# Substitutions in a nanobody against a DUF2191 domain-containing protein

The target was a DUF2191 domain-containing protein from Bdellovibrionota.

Target sequence: MQDHIPPQPANSFRITLDLMRAERRLDAILLQAIKAQSENLTLREISRTAFKELFASGKIQIKGQNATPSSGLARGITYVDILGFKQK

Starting nanobody (VHH), numbered sequentially along the chain: EVQLVESGGRLVRTGGSLRLSCAASGFTVSDYRMGWFRQAPGKEREVVAAIGAIIGSTWHADSVKGRFTISRDNAKNTVYLQMNSLKPEDTAVYYCAAWRLYYPHSGTPDYWGQGTQVTVSS

This is the structural model for those sequences.
Amino acid sequence: MQDHIPPQPANSFRITLDLMRAERRLDAILLQAIKAQSENLTLREISRTAFKELFASGKIQIKGQNATPSSGLARGITYVDILGFKQK
Amino acid sequence: EVQLVESGGRLVRTGGSLRLSCAASGFTVSDYRMGWFRQAPGKEREVVAAIGAIIGSTWHADSVKGRFTISRDNAKNTVYLQMNSLKPEDTAVYYCAAWRLYYPHSGTPDYWGQGTQVTVSS
């Protein structure tokens, strides 16, 4: 069953974190992924200050819930939705 | 059309080294989870290494860890498997494979190459 992929919120950009091992901090991994993608160049150029504000204002969500910068990530696929940016 | 084309398989001596290449066309390798599988005669196909989409997180099976290294060259749209300290039990057909991450996926690769033979002689 492939219907386990969470619905993507409107007006959001989805980052797929495809991790081969567990990681300690969502913010570090997510920023790496934002800088590594080419689909939304405005997001790619985000400042560290603006990036932290996305967390503080609840714009970074996993499964529809606000994500914490210090959250650990399990091995596997995690879908992170960044509100206020378009997917393309 | 999506294609994965492996190359570099050949006969090598025990203890030798070999680099396999997987040239991809029809998609961007960094957008996909990529992997190397192998199938020895009479055995089931097994994954030996994988590299995750985007940030390129890597994984290697315990049987090859420390000897094999998966890597990716985004400019050449190519995935590699560097194989060092080869053993006769590494003899197999090696396949490049890719998983789609934005579609429902079953955990099995969506695309496969044709395979390249690696033979390790004593």

No binding measurements were used here, and all structures and effects are predictions.

## A50I

In the starting binder, A50 of CDR2 only grazed target M20. When A50I was modeled, it appeared to enhance binding. I50 rested against M20, although binder H105 lost its contact with target I77. The larger aliphatic side chain probably filled space beside the methionine that alanine had left open. This mutant became the parent sequence.

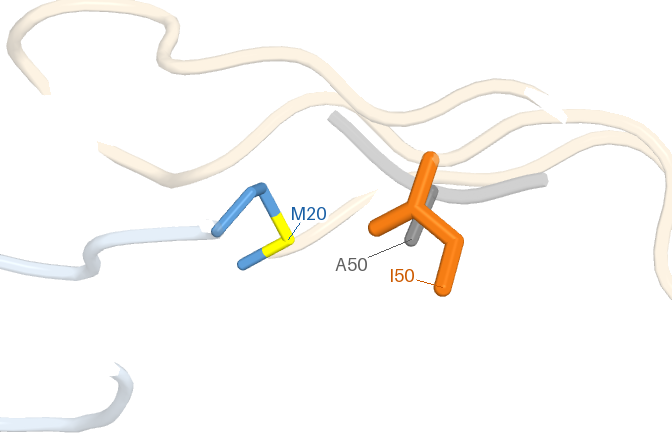
A50I beside target M20, with the old side chain in gray, the new one in orange and the target in blue. Here and below, any dashes link polar atoms that lie close in one sampled model; only those that persist from model to model count as bonds in the text.

## T58L + P104Y

Binder T58 (CDR2) made a backbone hydrogen bond to target R21, while P104 (CDR3) had no consistent partner. The mutant bearing T58L + P104Y was predicted to bind about as well as the parent sequence, which was retained. L58 kept the hydrogen bond, as expected for a main-chain interaction. Y104 reached target Q2 and D3, but contact with this polar terminal loop may have been worth little.

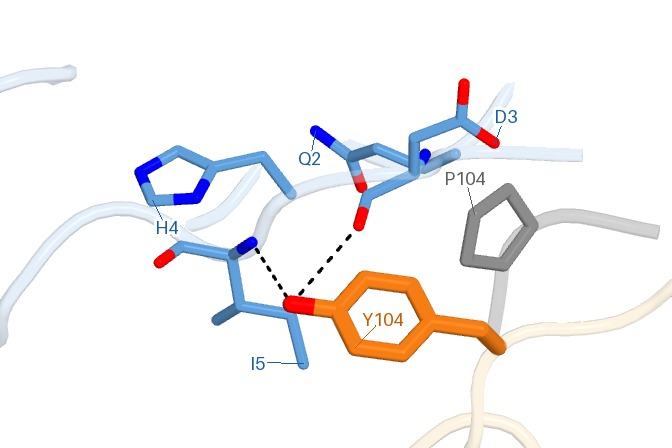
P104Y with target Q2, D3, H4 and I5.

## I55F + W59F

Phenylalanine replaced two CDR2 residues: I55, which lay against target L19, Q32 and A33, and W59, which covered target M20. The prediction pointed to a large loss of affinity. The mutant could not be placed reliably on the target and was dropped. Crowding at position 55 or reduced coverage of M20 could have been responsible.

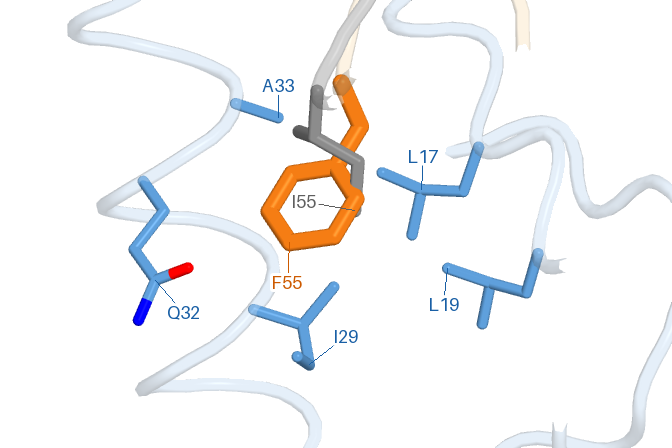
I55F among target L17, L19, I29, Q32 and A33.

## I54L + Y102R

Binder I54 (CDR2) contacted the helical target residues A33 and A36, and Y102 (CDR3) brushed target I5 and Y79. In the model, I54L + Y102R appeared to strengthen binding. L54 kept both alanine contacts and added target Q37, while R102 formed a salt bridge with target E39. A better fit along the helix, the new charge pair or both may have helped. Both substitutions entered the parent sequence.

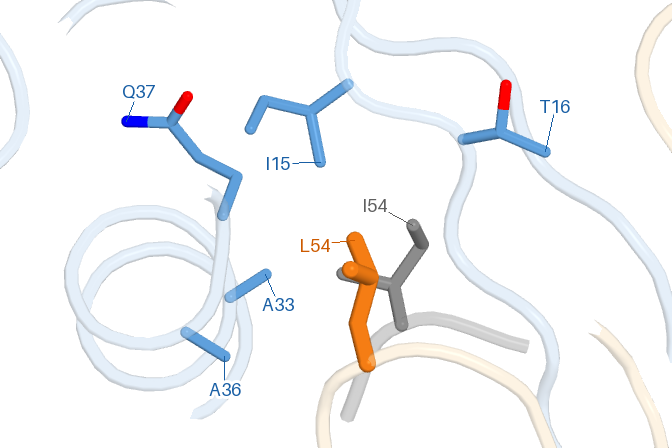
I54L with target I15, T16, A33, A36 and Q37.

## G52K + I55Y

In CDR2, G52 made marginal contact with target D18 and M20, and I55 sat against target I29, Q32 and A33. The binder bearing G52K + I55Y was predicted to bind far more weakly than the parent sequence and was discarded. No dependable binding mode emerged. Both substitutions added considerable bulk, so either may have kept the loop from seating.

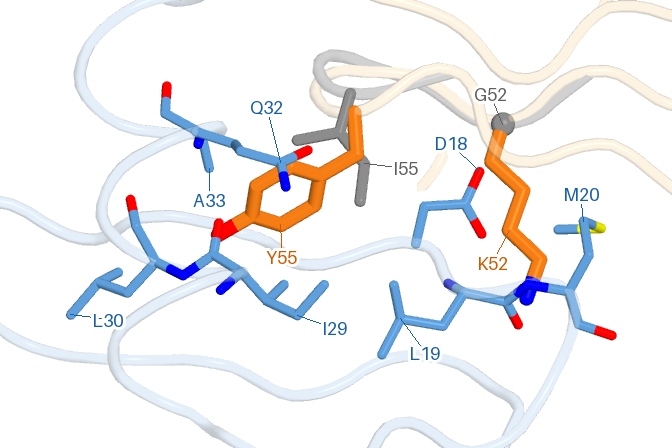
G52K + I55Y laid onto the parent sequence's pose, near target D18, M20, I29, Q32 and A33.

## L54H

Histidine replaced binder L54, which lay along target A33, A36 and Q37. The computed result was a large loss of affinity, and leucine was kept. H54 lost these contacts and instead met T16 on a target strand. A flat, polar imidazole was probably a poor match for the nonpolar patch formed by the two alanine methyl groups.

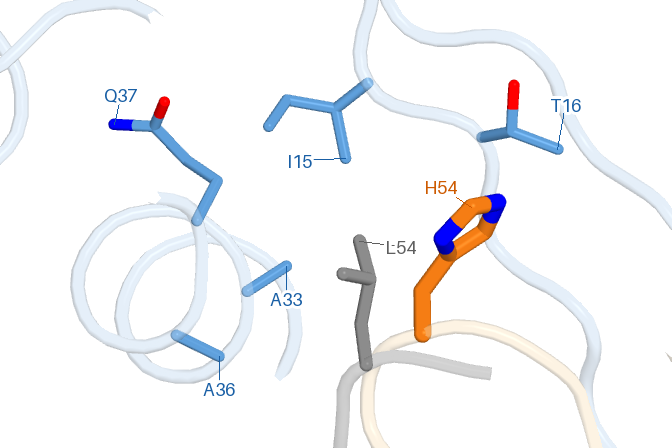
L54H with target I15, T16, A33, A36 and Q37.

## I55S

Binder I55, in contact with target I29, Q32 and A33, was changed to serine. As modeled, the substitution appeared to impair binding, and it was not adopted. S55 still touched I29 and hydrogen-bonded to the backbone of target D18, and binder Y103 gained contact with target I5. These additions apparently did not repay the packing lost at Q32 and A33.

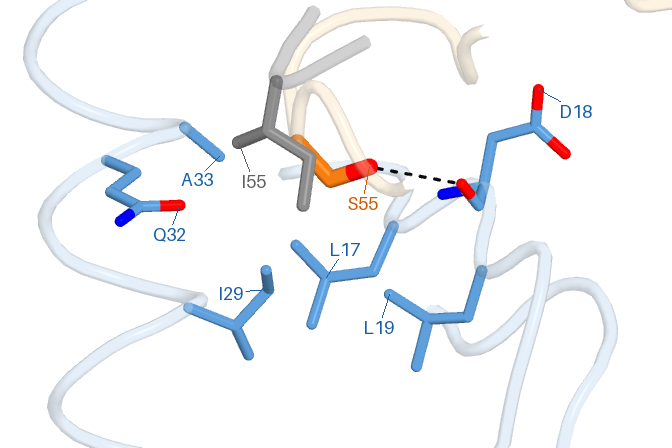
I55S among target L17, D18, L19, I29, Q32 and A33.

## I55V

The same isoleucine, facing target I29, Q32 and A33, was shortened by one carbon. The I55V mutant was predicted to bind about as well as the parent sequence, which stayed unchanged. V55 held Q32 and A33 but no longer reached I29. Together with the serine result, this suggested that nonpolar contact with Q32 and A33 mattered more than reaching I29.

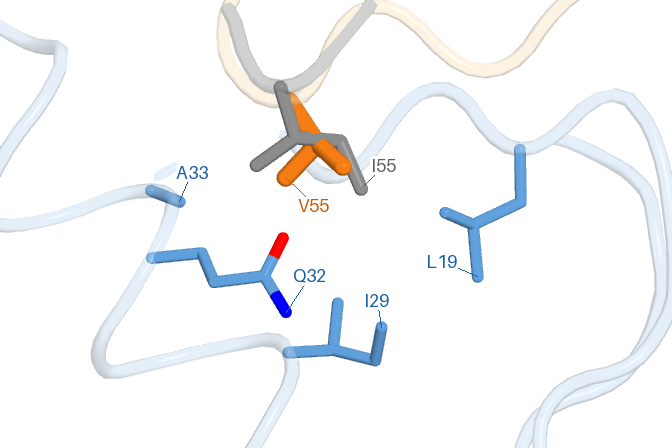
I55V with target L19, I29, Q32 and A33.

## T58A + L101H

Binder T58 skimmed target M20, and L101 (CDR3) leaned on target D18. The prediction for T58A + L101H was a loss of affinity, so neither was kept. A58 remained marginal to M20, whereas H101 left D18 and made only slight contact with target T16. The altered contacts made position 101 the likelier cause, although neither substitution was tested alone.

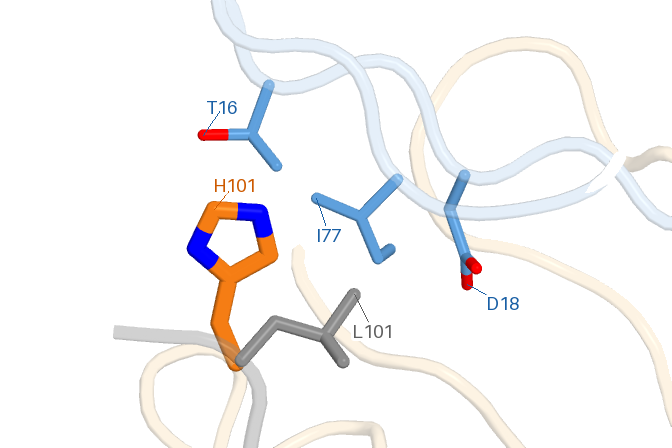
L101H with target T16, D18 and I77.

## R33Y + L54W

Binder R33 (CDR1) lay across target D18 and M20 and formed a salt bridge with D18, while L54 contacted target A33, A36 and Q37. When R33Y + L54W was modeled, it appeared to impair binding severely. The mutant had no well-defined position on the target and was set aside. Tyrosine lacked the charge for the salt bridge, and tryptophan may have been too large to fit beside the helix.

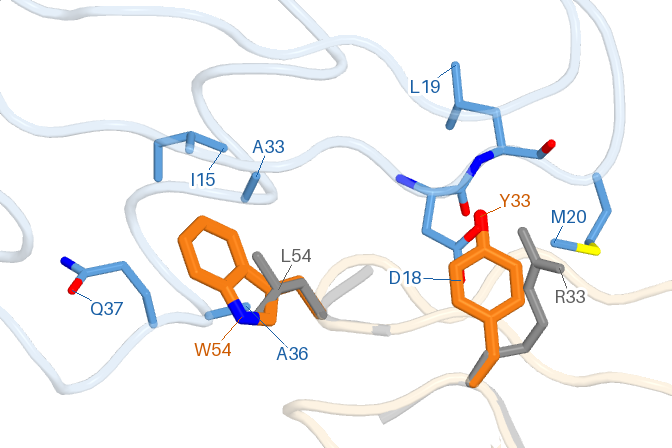
R33Y + L54W superimposed on the parent sequence's pose, with target D18, M20, A33, A36 and Q37.

## G52I

Binder G52, at the edge of contact with target D18 and M20, was replaced by isoleucine. This mutant was predicted to bind far worse than the parent sequence, and glycine stayed. No reliable complex was obtained, so contacts could not explain the loss. A branched side chain may have found no room against the target, or the loop may have needed a backbone conformation that favors glycine.

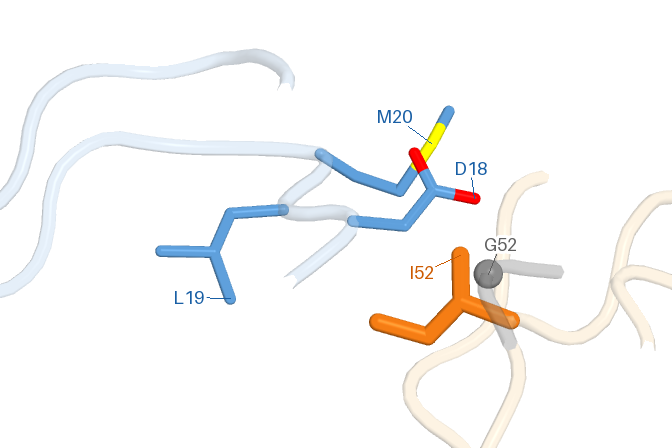
G52I with target D18, L19 and M20.

## R33I + I55L

These substitutions replaced binder R33, the partner of target D18 and M20, and moved the branch point of I55, which faced target I29, Q32 and A33. The calculation indicated a large drop in affinity, and the pair was rejected. The binding geometry was unresolved. Removal of the salt bridge to D18 was a plausible cause, but a poor fit of leucine could not be excluded.

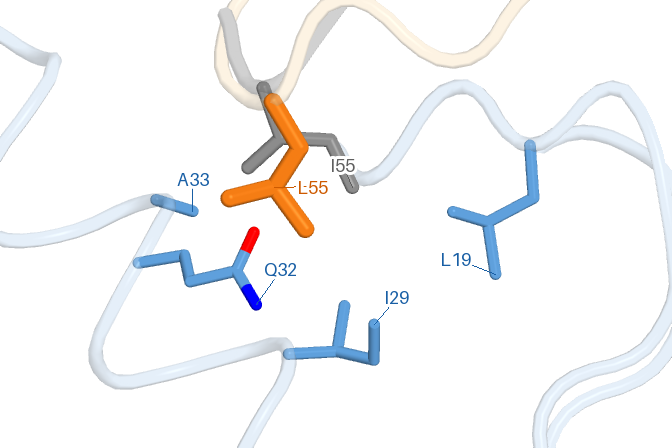
I55L overlaid on the parent sequence's pose, with target L19, I29, Q32 and A33.

## R33Y + A53R

Both binder positions engaged target D18, R33 through its salt bridge and A53 (CDR2) through a backbone hydrogen bond. In the model, R33Y + A53R appeared to weaken binding greatly. The mutant found no convincing orientation and was not carried forward. An arginine at position 53 apparently could not stand in for the one at 33, and its bulk may have done further harm.

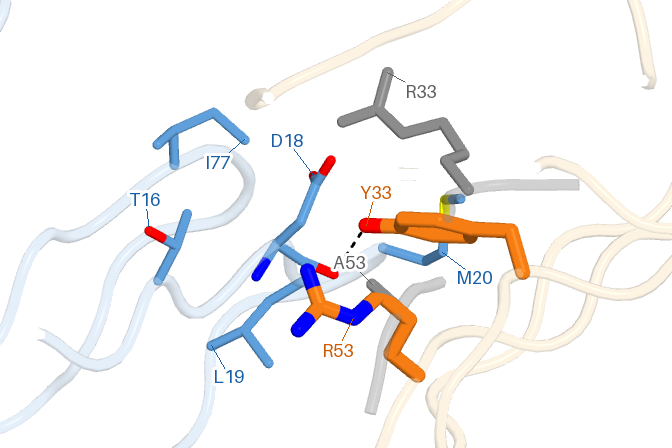
R33Y + A53R with target T16, D18, L19, M20 and I77.

## I50V + G52A

Binder I50 pressed against target M20, and G52 lightly touched target D18 and M20. The mutant bearing I50V + G52A was predicted to bind less well than the parent sequence, which was retained. A52 made fuller contact with D18 and M20, but V50 scarcely reached M20.

Binder W59 also lost M20, and binder S57 lost both its contact with target L19 and its hydrogen bond to the M20 backbone. The added methyl group may have displaced CDR2, or the shorter valine may have loosened the cluster around the methionine.

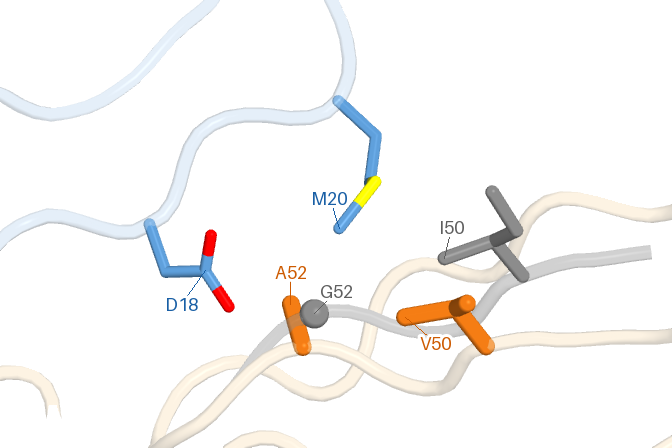
I50V + G52A with target D18 and M20.

## S30I + R102K

Binder S30 (CDR1) had no persistent target contact, and R102 formed the salt bridge with target E39. The prediction for S30I + R102K was a gain in affinity. I30 settled against target A36, while K102 made only glancing contact with target I5, E39 and Q87. Extra nonpolar coverage of the helix was a plausible reason, though the two effects were not separated, and the E39 salt bridge seemed dispensable. This mutant became the parent sequence.

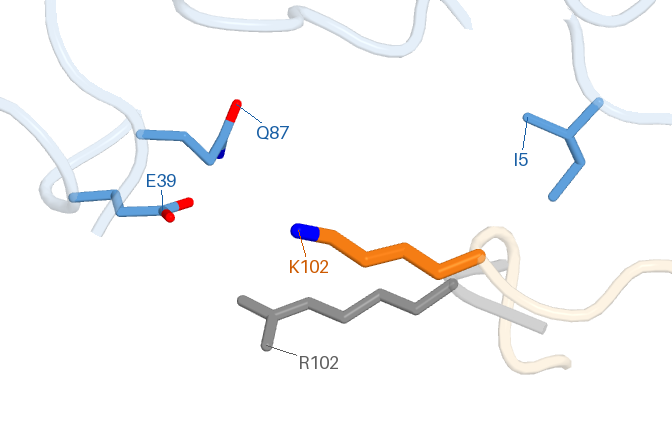
R102K with target I5, E39 and Q87.

## R33Y + L54V

Tyrosine replaced binder R33, which engaged target D18 and M20, and valine replaced L54, which spanned target A33, A36 and Q37. As modeled, the pair appeared to impair binding severely, and it was discarded. The complex was too uncertain for contacts to be assigned. The missing positive charge was again a likely factor, and valine may also have been too short to cover the helix.

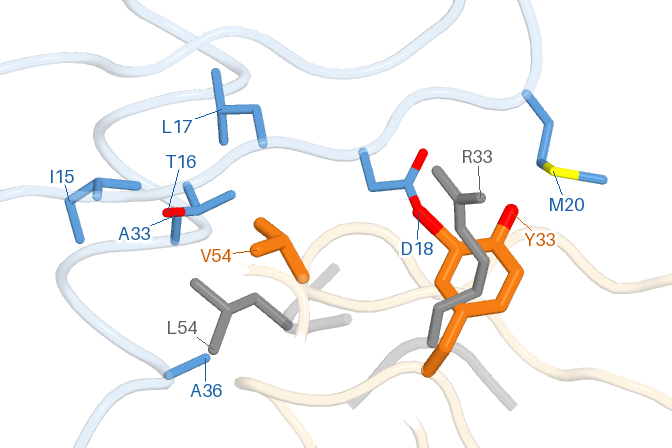
R33Y + L54V with target T16, D18, M20, A33 and A36.

## G52R

Arginine was introduced at binder G52, which had only slight contact with target D18 and M20. The mutant was predicted to bind far more weakly than the parent sequence and was not kept. R52 contacted target D18, L19 and M20 and formed a salt bridge with D18, and binder D31 gained a hydrogen bond to target S38.

However, binder R33 lost its packing against D18, I50 lost M20, and A53 lost its backbone hydrogen bond to D18. The long side chain probably made its new contacts by displacing a more favorable arrangement.

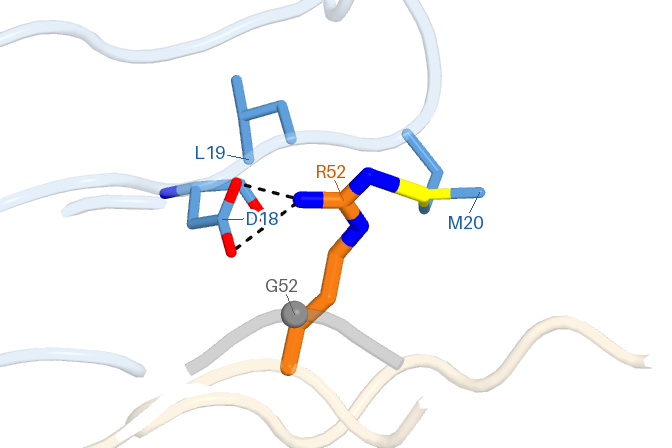
G52R with target D18, L19 and M20.

## I30M + P104S

In the parent sequence, binder I30 contacted target A36, and P104 rested on target I5. The computed effect of I30M + P104S was a loss of affinity, so the parent sequence stood. M30 still met A36, S104 gave up I5 for a faint contact with target Q2, and binder H105 gained target D3. Removing proline may have loosened CDR3 and cost nonpolar contact, although the more flexible methionine could also have contributed.

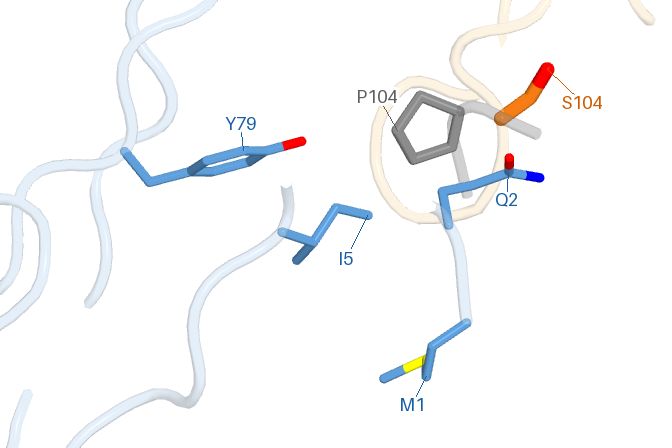
P104S with target M1, Q2, I5 and Y79.

## R33K + T58S

Two conservative substitutions were combined, at binder R33, which lay over target D18 and M20 and paired with the aspartate, and at T58, which grazed M20. When modeled, they appeared to impair binding greatly, and neither was adopted. K33 kept the salt bridge but lost the packing against both residues, while S58 remained peripheral. This suggested that arginine's reach and flat guanidinium group mattered beyond its charge, although R33K was not tested alone.

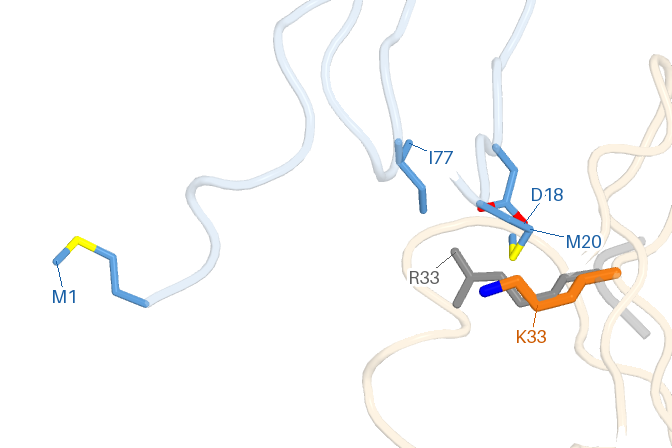
R33K with target M1, D18, M20 and I77.

## Final design and target preferences

The best design carried S30I + A50I + I54L + Y102K relative to the start. It was predicted to bind far better than the starting nanobody, and its interface was modeled with confidence.

Final sequence: EVQLVESGGRLVRTGGSLRLSCAASGFTVIDYRMGWFRQAPGKEREVVAIIGALIGSTWHADSVKGRFTISRDNAKNTVYLQMNSLKPEDTAVYYCAAWRLKYPHSGTPDYWGQGTQVTVSS

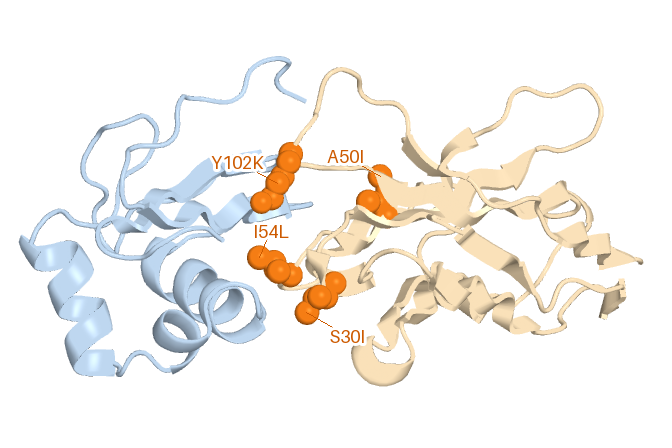
The final complex, with the target in pale blue, the binder in pale orange and the side chains that differ from the start as orange spheres.

The predictions favored a binder that fitted closely around target D18 and M20. At D18, this meant arginine at binder position 33 and a backbone hydrogen bond from A53. Around M20, it meant isoleucine at 50, alongside W59 and the hydrogen bond from S57 to the target backbone. Glycine was preferred at 52, where isoleucine and arginine each caused a large predicted loss of affinity.

The target helix from I29 to A36 was best matched by aliphatic binder side chains: leucine at 54, isoleucine or valine at 55, and probably isoleucine at 30. In CDR3, the predictions supported keeping L101, which contacted target T16 and D18 and made a backbone hydrogen bond to target Y79, and P104, which met target I5. Tyrosine at 104 was tolerated in an earlier background, and position 102 did not appear to need a salt bridge.

The predictions argued against adding a side chain at binder position 52 and against placing polar residues such as histidine at 54 or serine at 55. Replacing R33 or putting large aromatic residues at 54 or 55 was also disfavored, although that evidence came only from double mutants. New hydrogen bonds and salt bridges did not appear to compensate for disturbed packing at the center of the interface.